The target was a non-specific lipid-transfer protein from Orchidaceae.

Target sequence: MPRASAAAMVAIVVVATLTSPPAGEALLTCPEVIGGYFLACLLYLQSGGPIPSACCRGLTNLLAAAQATVDRRAACSCLEMAVRGATEEVLRRAGLLPDRCNLSLPFVISPSTDCSL

Starting binder: DKVEKDVEEMLEEYLKKSKKPDPKEVEALRKIMYKFLNHFKDNPEHYEFMKRSFIKLLEELVEEEQ

Folding the sequences together gives this model.
């Protein structure tokens, strides 16, 4: 009885420590989304003027990288954070980006976007 | 403040290389660089990634002037 109980408790502890891999975690981080893909767009959103080719290219590449649902949601959340506190004019420009870049985004770039969809 | 120093150093290098910098664009660059470097300032790996990303953006802007 004591030996069987001790073996069972050891097995439970071993299984618990082996079951903590970060499965299902997003591969995209906010520095990657913002710095790797969205910086040229941020410049346009902030300053106006012509849309840099790098902005549309960055959005295209972000969509290609964010195919898994967890990465799409991560990208959405990072872009929501990136435009938090933005002026009405910046948000107006953000709304035009999909059409101006000939892209279909699965979310709206806005501080109020629901990224769980 | 380290973030402000880093932003101004990067802008100084950009302004040395840019042929006709647009003041509105420069101010926009200053604002976005400060916002995001400040946001990540407590994570050195993320901070350095963002700083390299901004340096790359600035280099691309200069190259597009050619």
């Amino acid at each position: 009885m004591p030996r069987a109980s001790a073996a069972a408790m050891v097995a439970i502890v071993v299984v618990a420590t082996l079951t903590s891999p970060p499965a299902g975690e997003a591969l995209l981080t906010c520095p990657e989304v913002i710095g790797g893909y969205f910086l040229a767009c941020l410049l346009y959103l902030q300053s106006g003027g012509p849309i840099p080719s790098a902005c549309c290219r960055g959005l295209t590449n972000l969509l290609a990288a964010a195919q898994a649902t967890v990465d799409r949601r991560a990208a959405c959340s990072c872009l929501e954070m990136a435009v938090r506190g933005a002026t009405e004019e910046v948000l107006r420009r953000a709304g035009l980006l999909p059409d101006r870049c000939n892209l279909s985004l699965p979310f709206v770039i806005s501080p109020s976007t629901d990224c769980s969809l | 403040d380290k973030v402000e120093k880093d932003v101004e150093e990067m802008l100084e290098e950009y302004l040395k290389k840019s042929k006709k910098p647009d003041p509105k664009e420069v101010e926009a660059l200053r604002k976005i660089m400060y916002k995001f470097l400040n946001h990540f300032k407590d994570n050195p790996e993320h901070y350095e990634f963002m700083k390299r990303s901004f340096i790359k953006l600035l280099e691309e802007l200069v190259e597009e002037e050619q």

All structures and outcomes here were computed rather than measured, with each change in binding reflecting how a structure prediction model rated that variant's interface.

## Design 1: K35E, F40Y, S53L

In the starting binder, K35 hydrogen-bonded to the backbone of target A82 and R84, F40 rested on target C30 and P31, and S53 faced target G35. With K35E, F40Y and S53L together, predicted affinity fell sharply. The binder could no longer be placed reliably, so there were no contacts to interpret. Glutamate cannot donate hydrogen bonds as lysine does, which may have contributed.

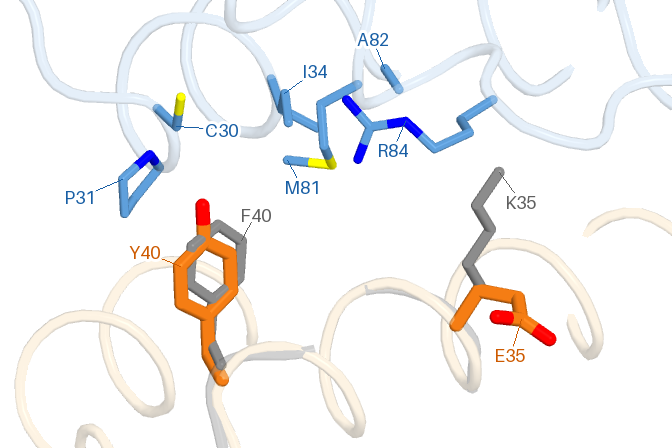
F40Y and K35E overlaid on the earlier pose, with old side chains gray, new ones orange and target residues, including C30, P31, A82 and R84, blue. Throughout, dashed lines are the polar contacts of just the one model drawn; some don't hold up in repeat predictions, and the text doesn't count them.

## Design 2: F54M

F54M replaced a helix 3 ring that lay against target L39. Predicted binding was essentially unchanged, and the starting design remained the incumbent. Methionine only grazed L39, and binder F49 lost contact with target G35, suggesting that neither close contact was essential.

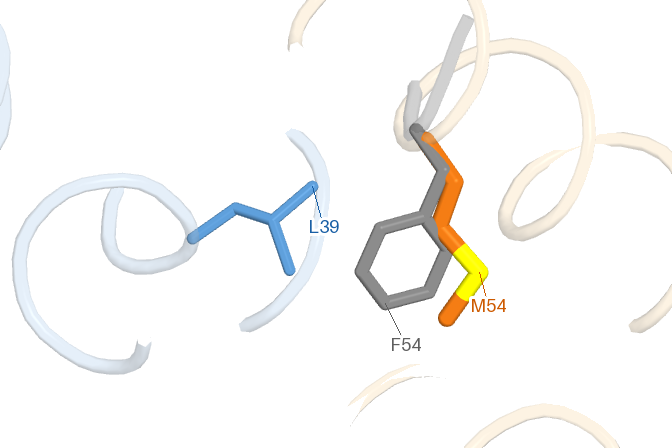
F54M beside target L39.

## Design 3: F54W

F54W put a larger ring in place of the same phenylalanine over target L39. Predicted affinity held level, so the mutation was dropped. Tryptophan kept the L39 contact, and binder E64 gained a hydrogen bond to target S53. The position seemed to accept hydrophobic side chains of several shapes.

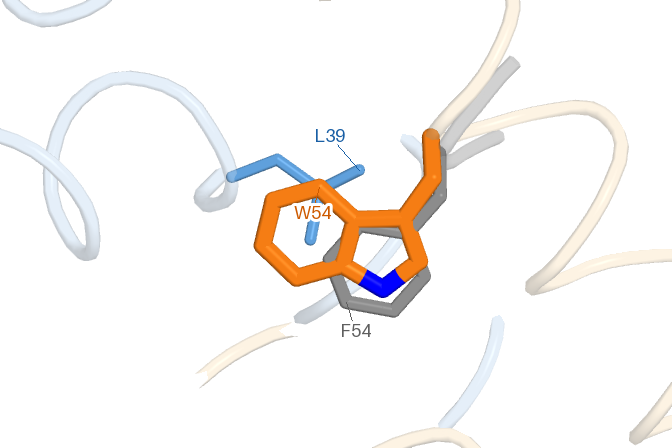
F54W next to target L39.

## Design 4: E25Y

Binder E25, on helix 2, leaned on target L43. E25Y made no appreciable difference to predicted binding and was not kept. Tyrosine reached target S47 as well as L43, but extra contact at this edge apparently added little.

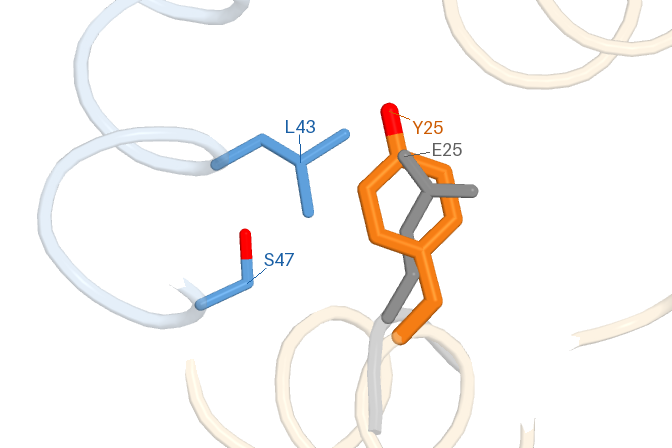
E25Y with target L43 and S47.

## Design 5: A28L, F49R, S53L

A28L enlarged an alanine beside target Q46 and S47, F49R replaced a ring covering target P31, E32 and G35, and S53L enlarged the serine facing G35. The modelled interface deteriorated badly, leaving no trustworthy pose. Crowding at either small residue, or loss of the aromatic face, could have been responsible.

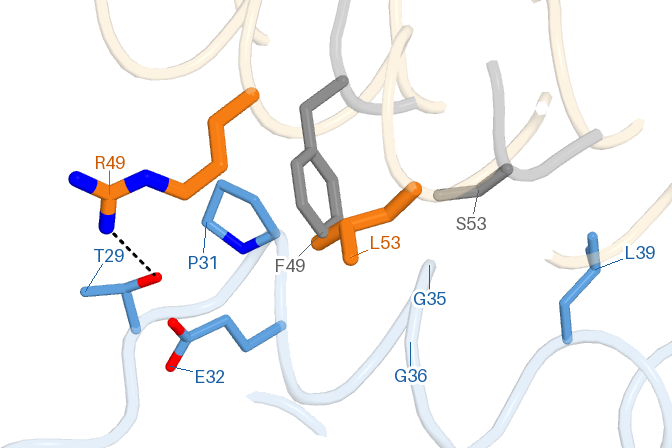
F49R and S53L near target P31, E32, G35 and G36.

## Design 6: F54M, L57Q, L61A

Along helix 3, binder F54 and L57 touched target L39, and L61 touched target L43. Combining F54M, L57Q and L61A left predicted affinity far below that of the starting design.

M54 and Q57 still met L39, but A61 had no lasting contact. Binder K35 lost its backbone hydrogen bonds and A28 left target S47, while binder M50 gained target I34 and E64 formed a salt bridge with target R57. Since F54M alone had been neutral, the likelier cause was taking one or both leucines from this hydrophobic patch.

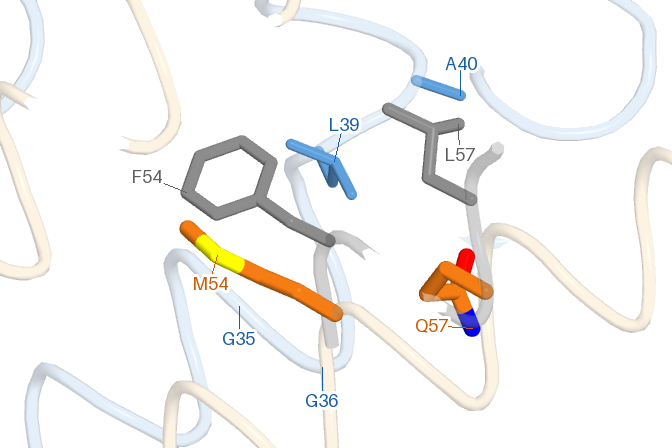
L57Q and F54M around target L39 and A40.

## Design 7: K31I

K31I replaced a helix 2 lysine that only brushed target Q46. Predicted binding improved, and this design became the incumbent. Isoleucine settled against Q46, probably because a compact, branched side chain offered a firmer surface than a flexible, charged one.

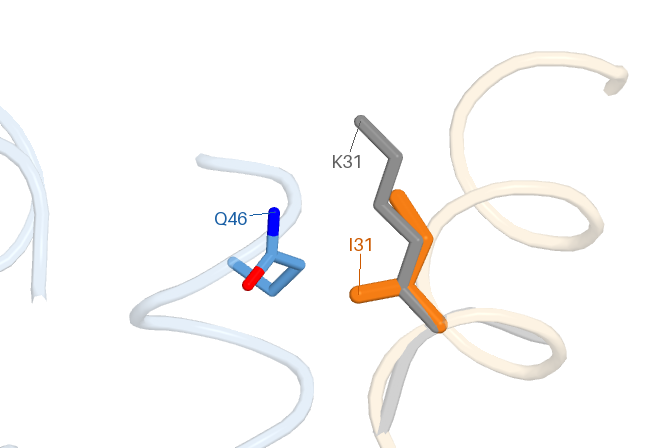
K31I beside target Q46.

## Design 8: K24Q

With I31 now in place, K24Q removed the charge from a binder lysine in glancing contact with target S47. Predicted affinity stayed about the same, and the incumbent stood. Glutamine also just skimmed S47, so the position was probably too peripheral to matter.

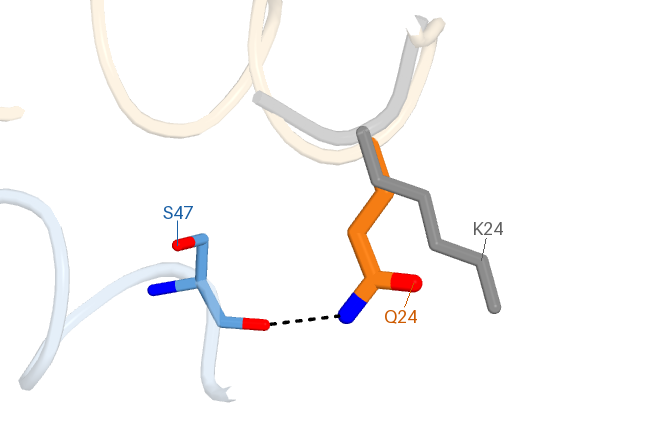
K24Q near target S47.

## Design 9: F49Y

F49Y added a hydroxyl to the binder ring lying across target P31, E32 and G35. The modelled interface was neither better nor worse, and phenylalanine was retained. Tyrosine held P31 and E32 but not G35, which again suggested that this glycine contact was dispensable.

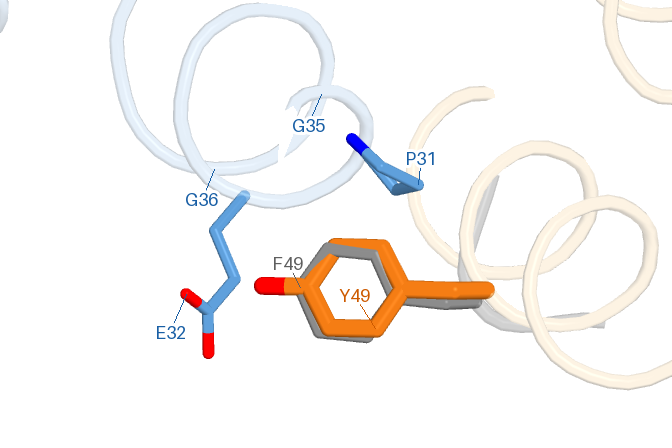
F49Y with target P31, E32, G35 and G36.

## Design 10: S53Y

S53Y exchanged the small binder serine opposite target G35 for an aromatic ring. Predicted binding was greatly reduced. Tyrosine spread over target P31, E32, G35 and G36, but binder E25, A28 and F49 lost target L43, S47 and E32, respectively. A glycine lets a neighbouring helix come close, and bulk opposite it probably disturbed that fit.

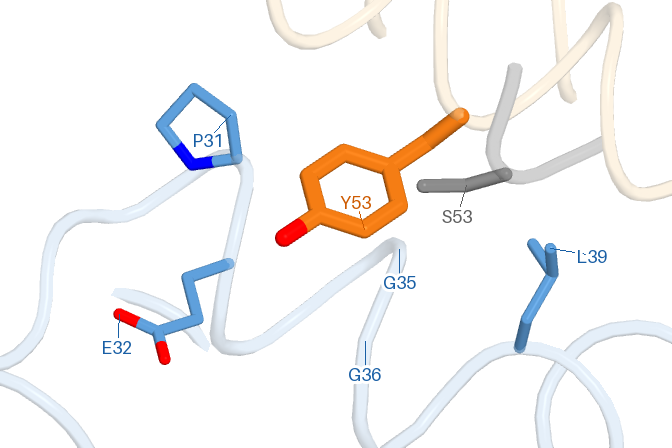
S53Y against target P31, E32, G35 and G36.

## Design 11: I32Y, F40Y, S53G

Binder I32 nestled among target L42, L43 and Q46, while F40 covered target C30 and P31 and S53 faced target G35. After I32Y, F40Y and S53G, predicted affinity was much lower than for design 7.

The binder shifted. Y32 touched target L42 and A82 and hydrogen-bonded to Q46, but gave up L43, while Y40 and G53 scarcely reached the target. Binder A28 lost its contacts and L29 moved from target L43 to L39. The large ring at 32 may have forced the move, though no mutation's effect was isolated.

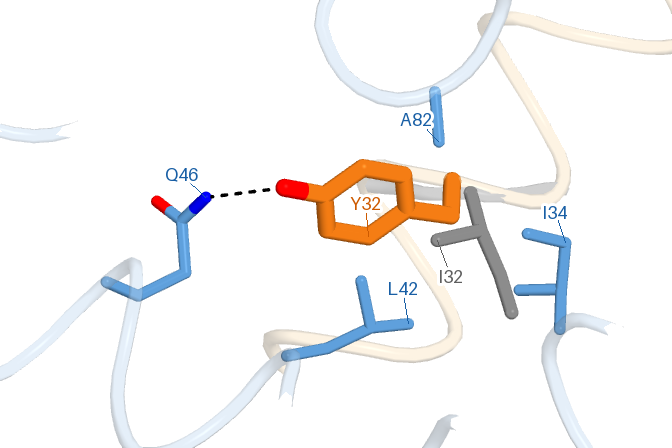
I32Y among target I34, L42, Q46 and A82, with the old binder overlaid on the new pose.

## Design 12: E25Q, I32L, E60D

E25Q neutralised the glutamate on target L43, I32L moved the branch point of the side chain on target L42, L43 and Q46, and E60D shortened a residue with no persistent target contact. Predicted affinity rose, making this the incumbent, with K31I carried along.

Q25 and L32 kept the same partners, D60 stayed off the target, and binder F49 lost target G35. The contacts did not explain the gain. A better-fitting leucine or less charge beside L43 was plausible, but neither was tested alone.

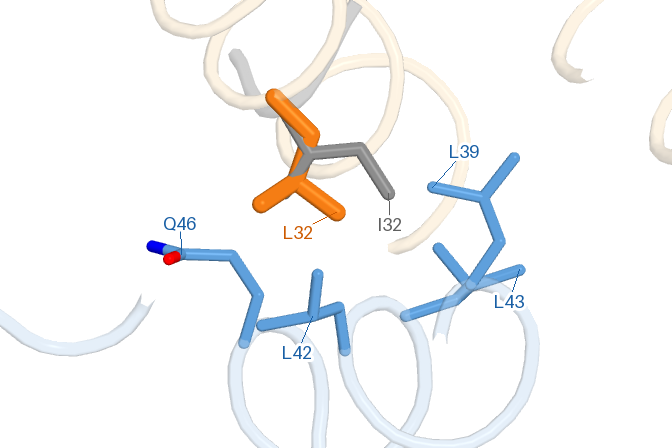
I32L among target L39, L42, L43 and Q46.

## Design 13: Q25K, F36E, F40L

Binder Q25 touched target L43, F36 sat among target I34, L42 and A82, and F40 lay on target C30 and P31. Q25K, F36E and F40L together made the modelled interface deteriorate severely.

K25 kept L43, but E36 hardly reached I34 and L42, and L40 held only P31. Binder helix 3 gained contacts, while L32, K35 and H39 lost theirs with target Q46, R84 and M81, respectively. A carboxylate in the nonpolar site of F36 was the most obvious suspect, although the other mutations may have contributed.

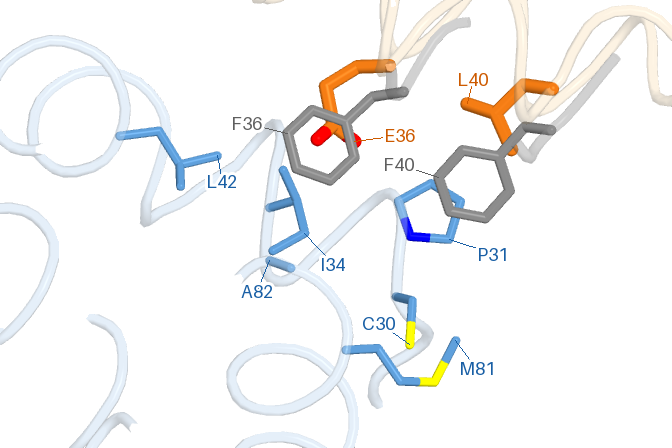
F36E and F40L with target C30, P31, I34, L42 and A82.

## Design 14: E13D

E13D shortened a helix 1 glutamate that made no sustained contact with the target. Predicted binding was unaffected, and design 12 remained the incumbent. Aspartate likewise stayed clear of the target, which probably explained the result.

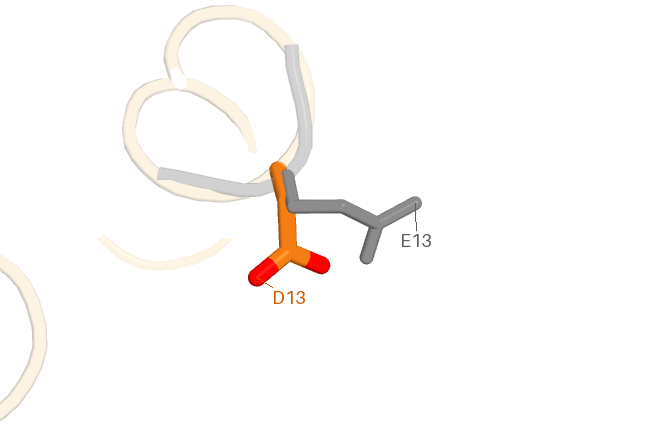
E13D, with no target residue near enough to be drawn.

## Design 15: Q25E, A28L, F40Y

Q25E restored the original glutamate by target L43, A28L enlarged the alanine against target Q46 and S47, and F40Y altered the ring on target C30 and P31. A steep fall in predicted affinity followed.

L28 kept its partners, but E25 only grazed L43, Y40 lost C30, and binder L32 lost Q46. Because earlier incumbents had tolerated E25, bulk at 28 or the hydroxyl at 40 seemed the likelier cause.

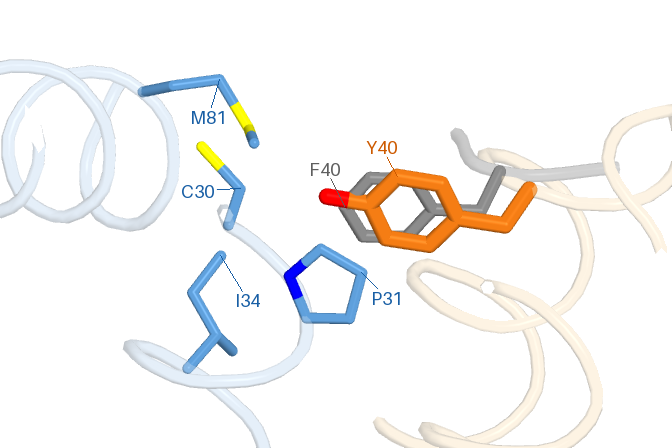
F40Y near target C30, P31, I34 and M81.

## Design 16: A28M, K35Q, M50N

Binder A28 abutted target Q46 and S47, K35 bonded to the backbone of target A82 and R84, and M50 covered target P31, I34 and G35. With A28M, K35Q and M50N, predicted binding was drastically reduced, and no dependable pose emerged. Crowding at 28, shorter reach at 35 and polarity at 50 were all possible reasons.

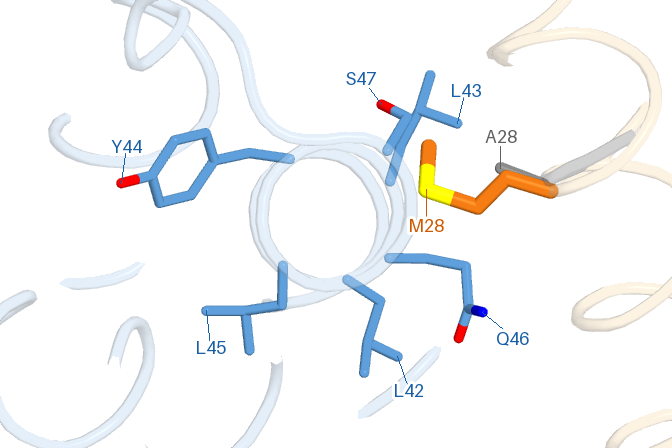
A28M overlaid on the earlier pose, near target L43, Q46 and S47.

## The final binder and what the target favors

Design 12 was best overall, with higher predicted affinity than the start. It carried E25Q, K31I, I32L and E60D.

Final sequence: DKVEKDVEEMLEEYLKKSKKPDPKQVEALRILMYKFLNHFKDNPEHYEFMKRSFIKLLEDLVEEEQ

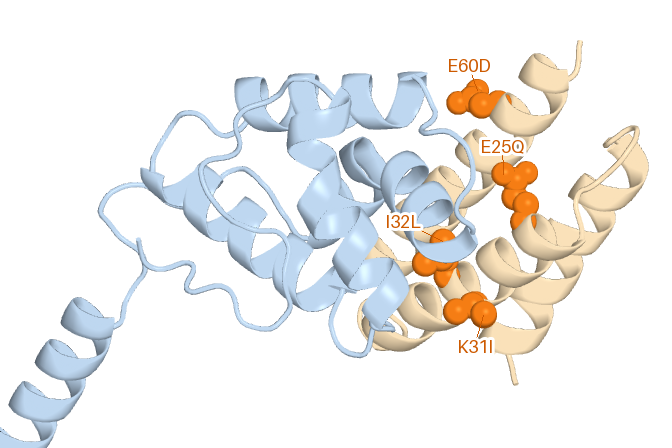
The final complex, with the target pale blue, the binder pale orange and side chains that differ from the start as orange spheres.

The predictions favored a largely hydrophobic face on binder helices 2 and 3. Leucines at 29, 32, 57 and 61, together with F54, covered target L39, L42 and L43. Binder F36 met target I34, L42 and A82, while F40, H46, F49 and M50 gathered around target P31. Alongside, binder H39 touched target M81 and K35 hydrogen-bonded to the backbone of target A82 and R84.

Isoleucine at binder position 31 was the only gain traced to a single mutation, although its contact with target Q46 was not among the final interface's steady ones. Position 54 tolerated methionine or tryptophan, and positions 25 and 49 tolerated tyrosine.

The clearest thing to avoid was bulk at binder position 53, opposite target G35. On the weaker evidence of combined mutations, the predictions also favored a small residue at 28, an aliphatic one at 32, lysine at 35, phenylalanines at 36 and 40, and substantial nonpolar side chains at 50, 57 and 61.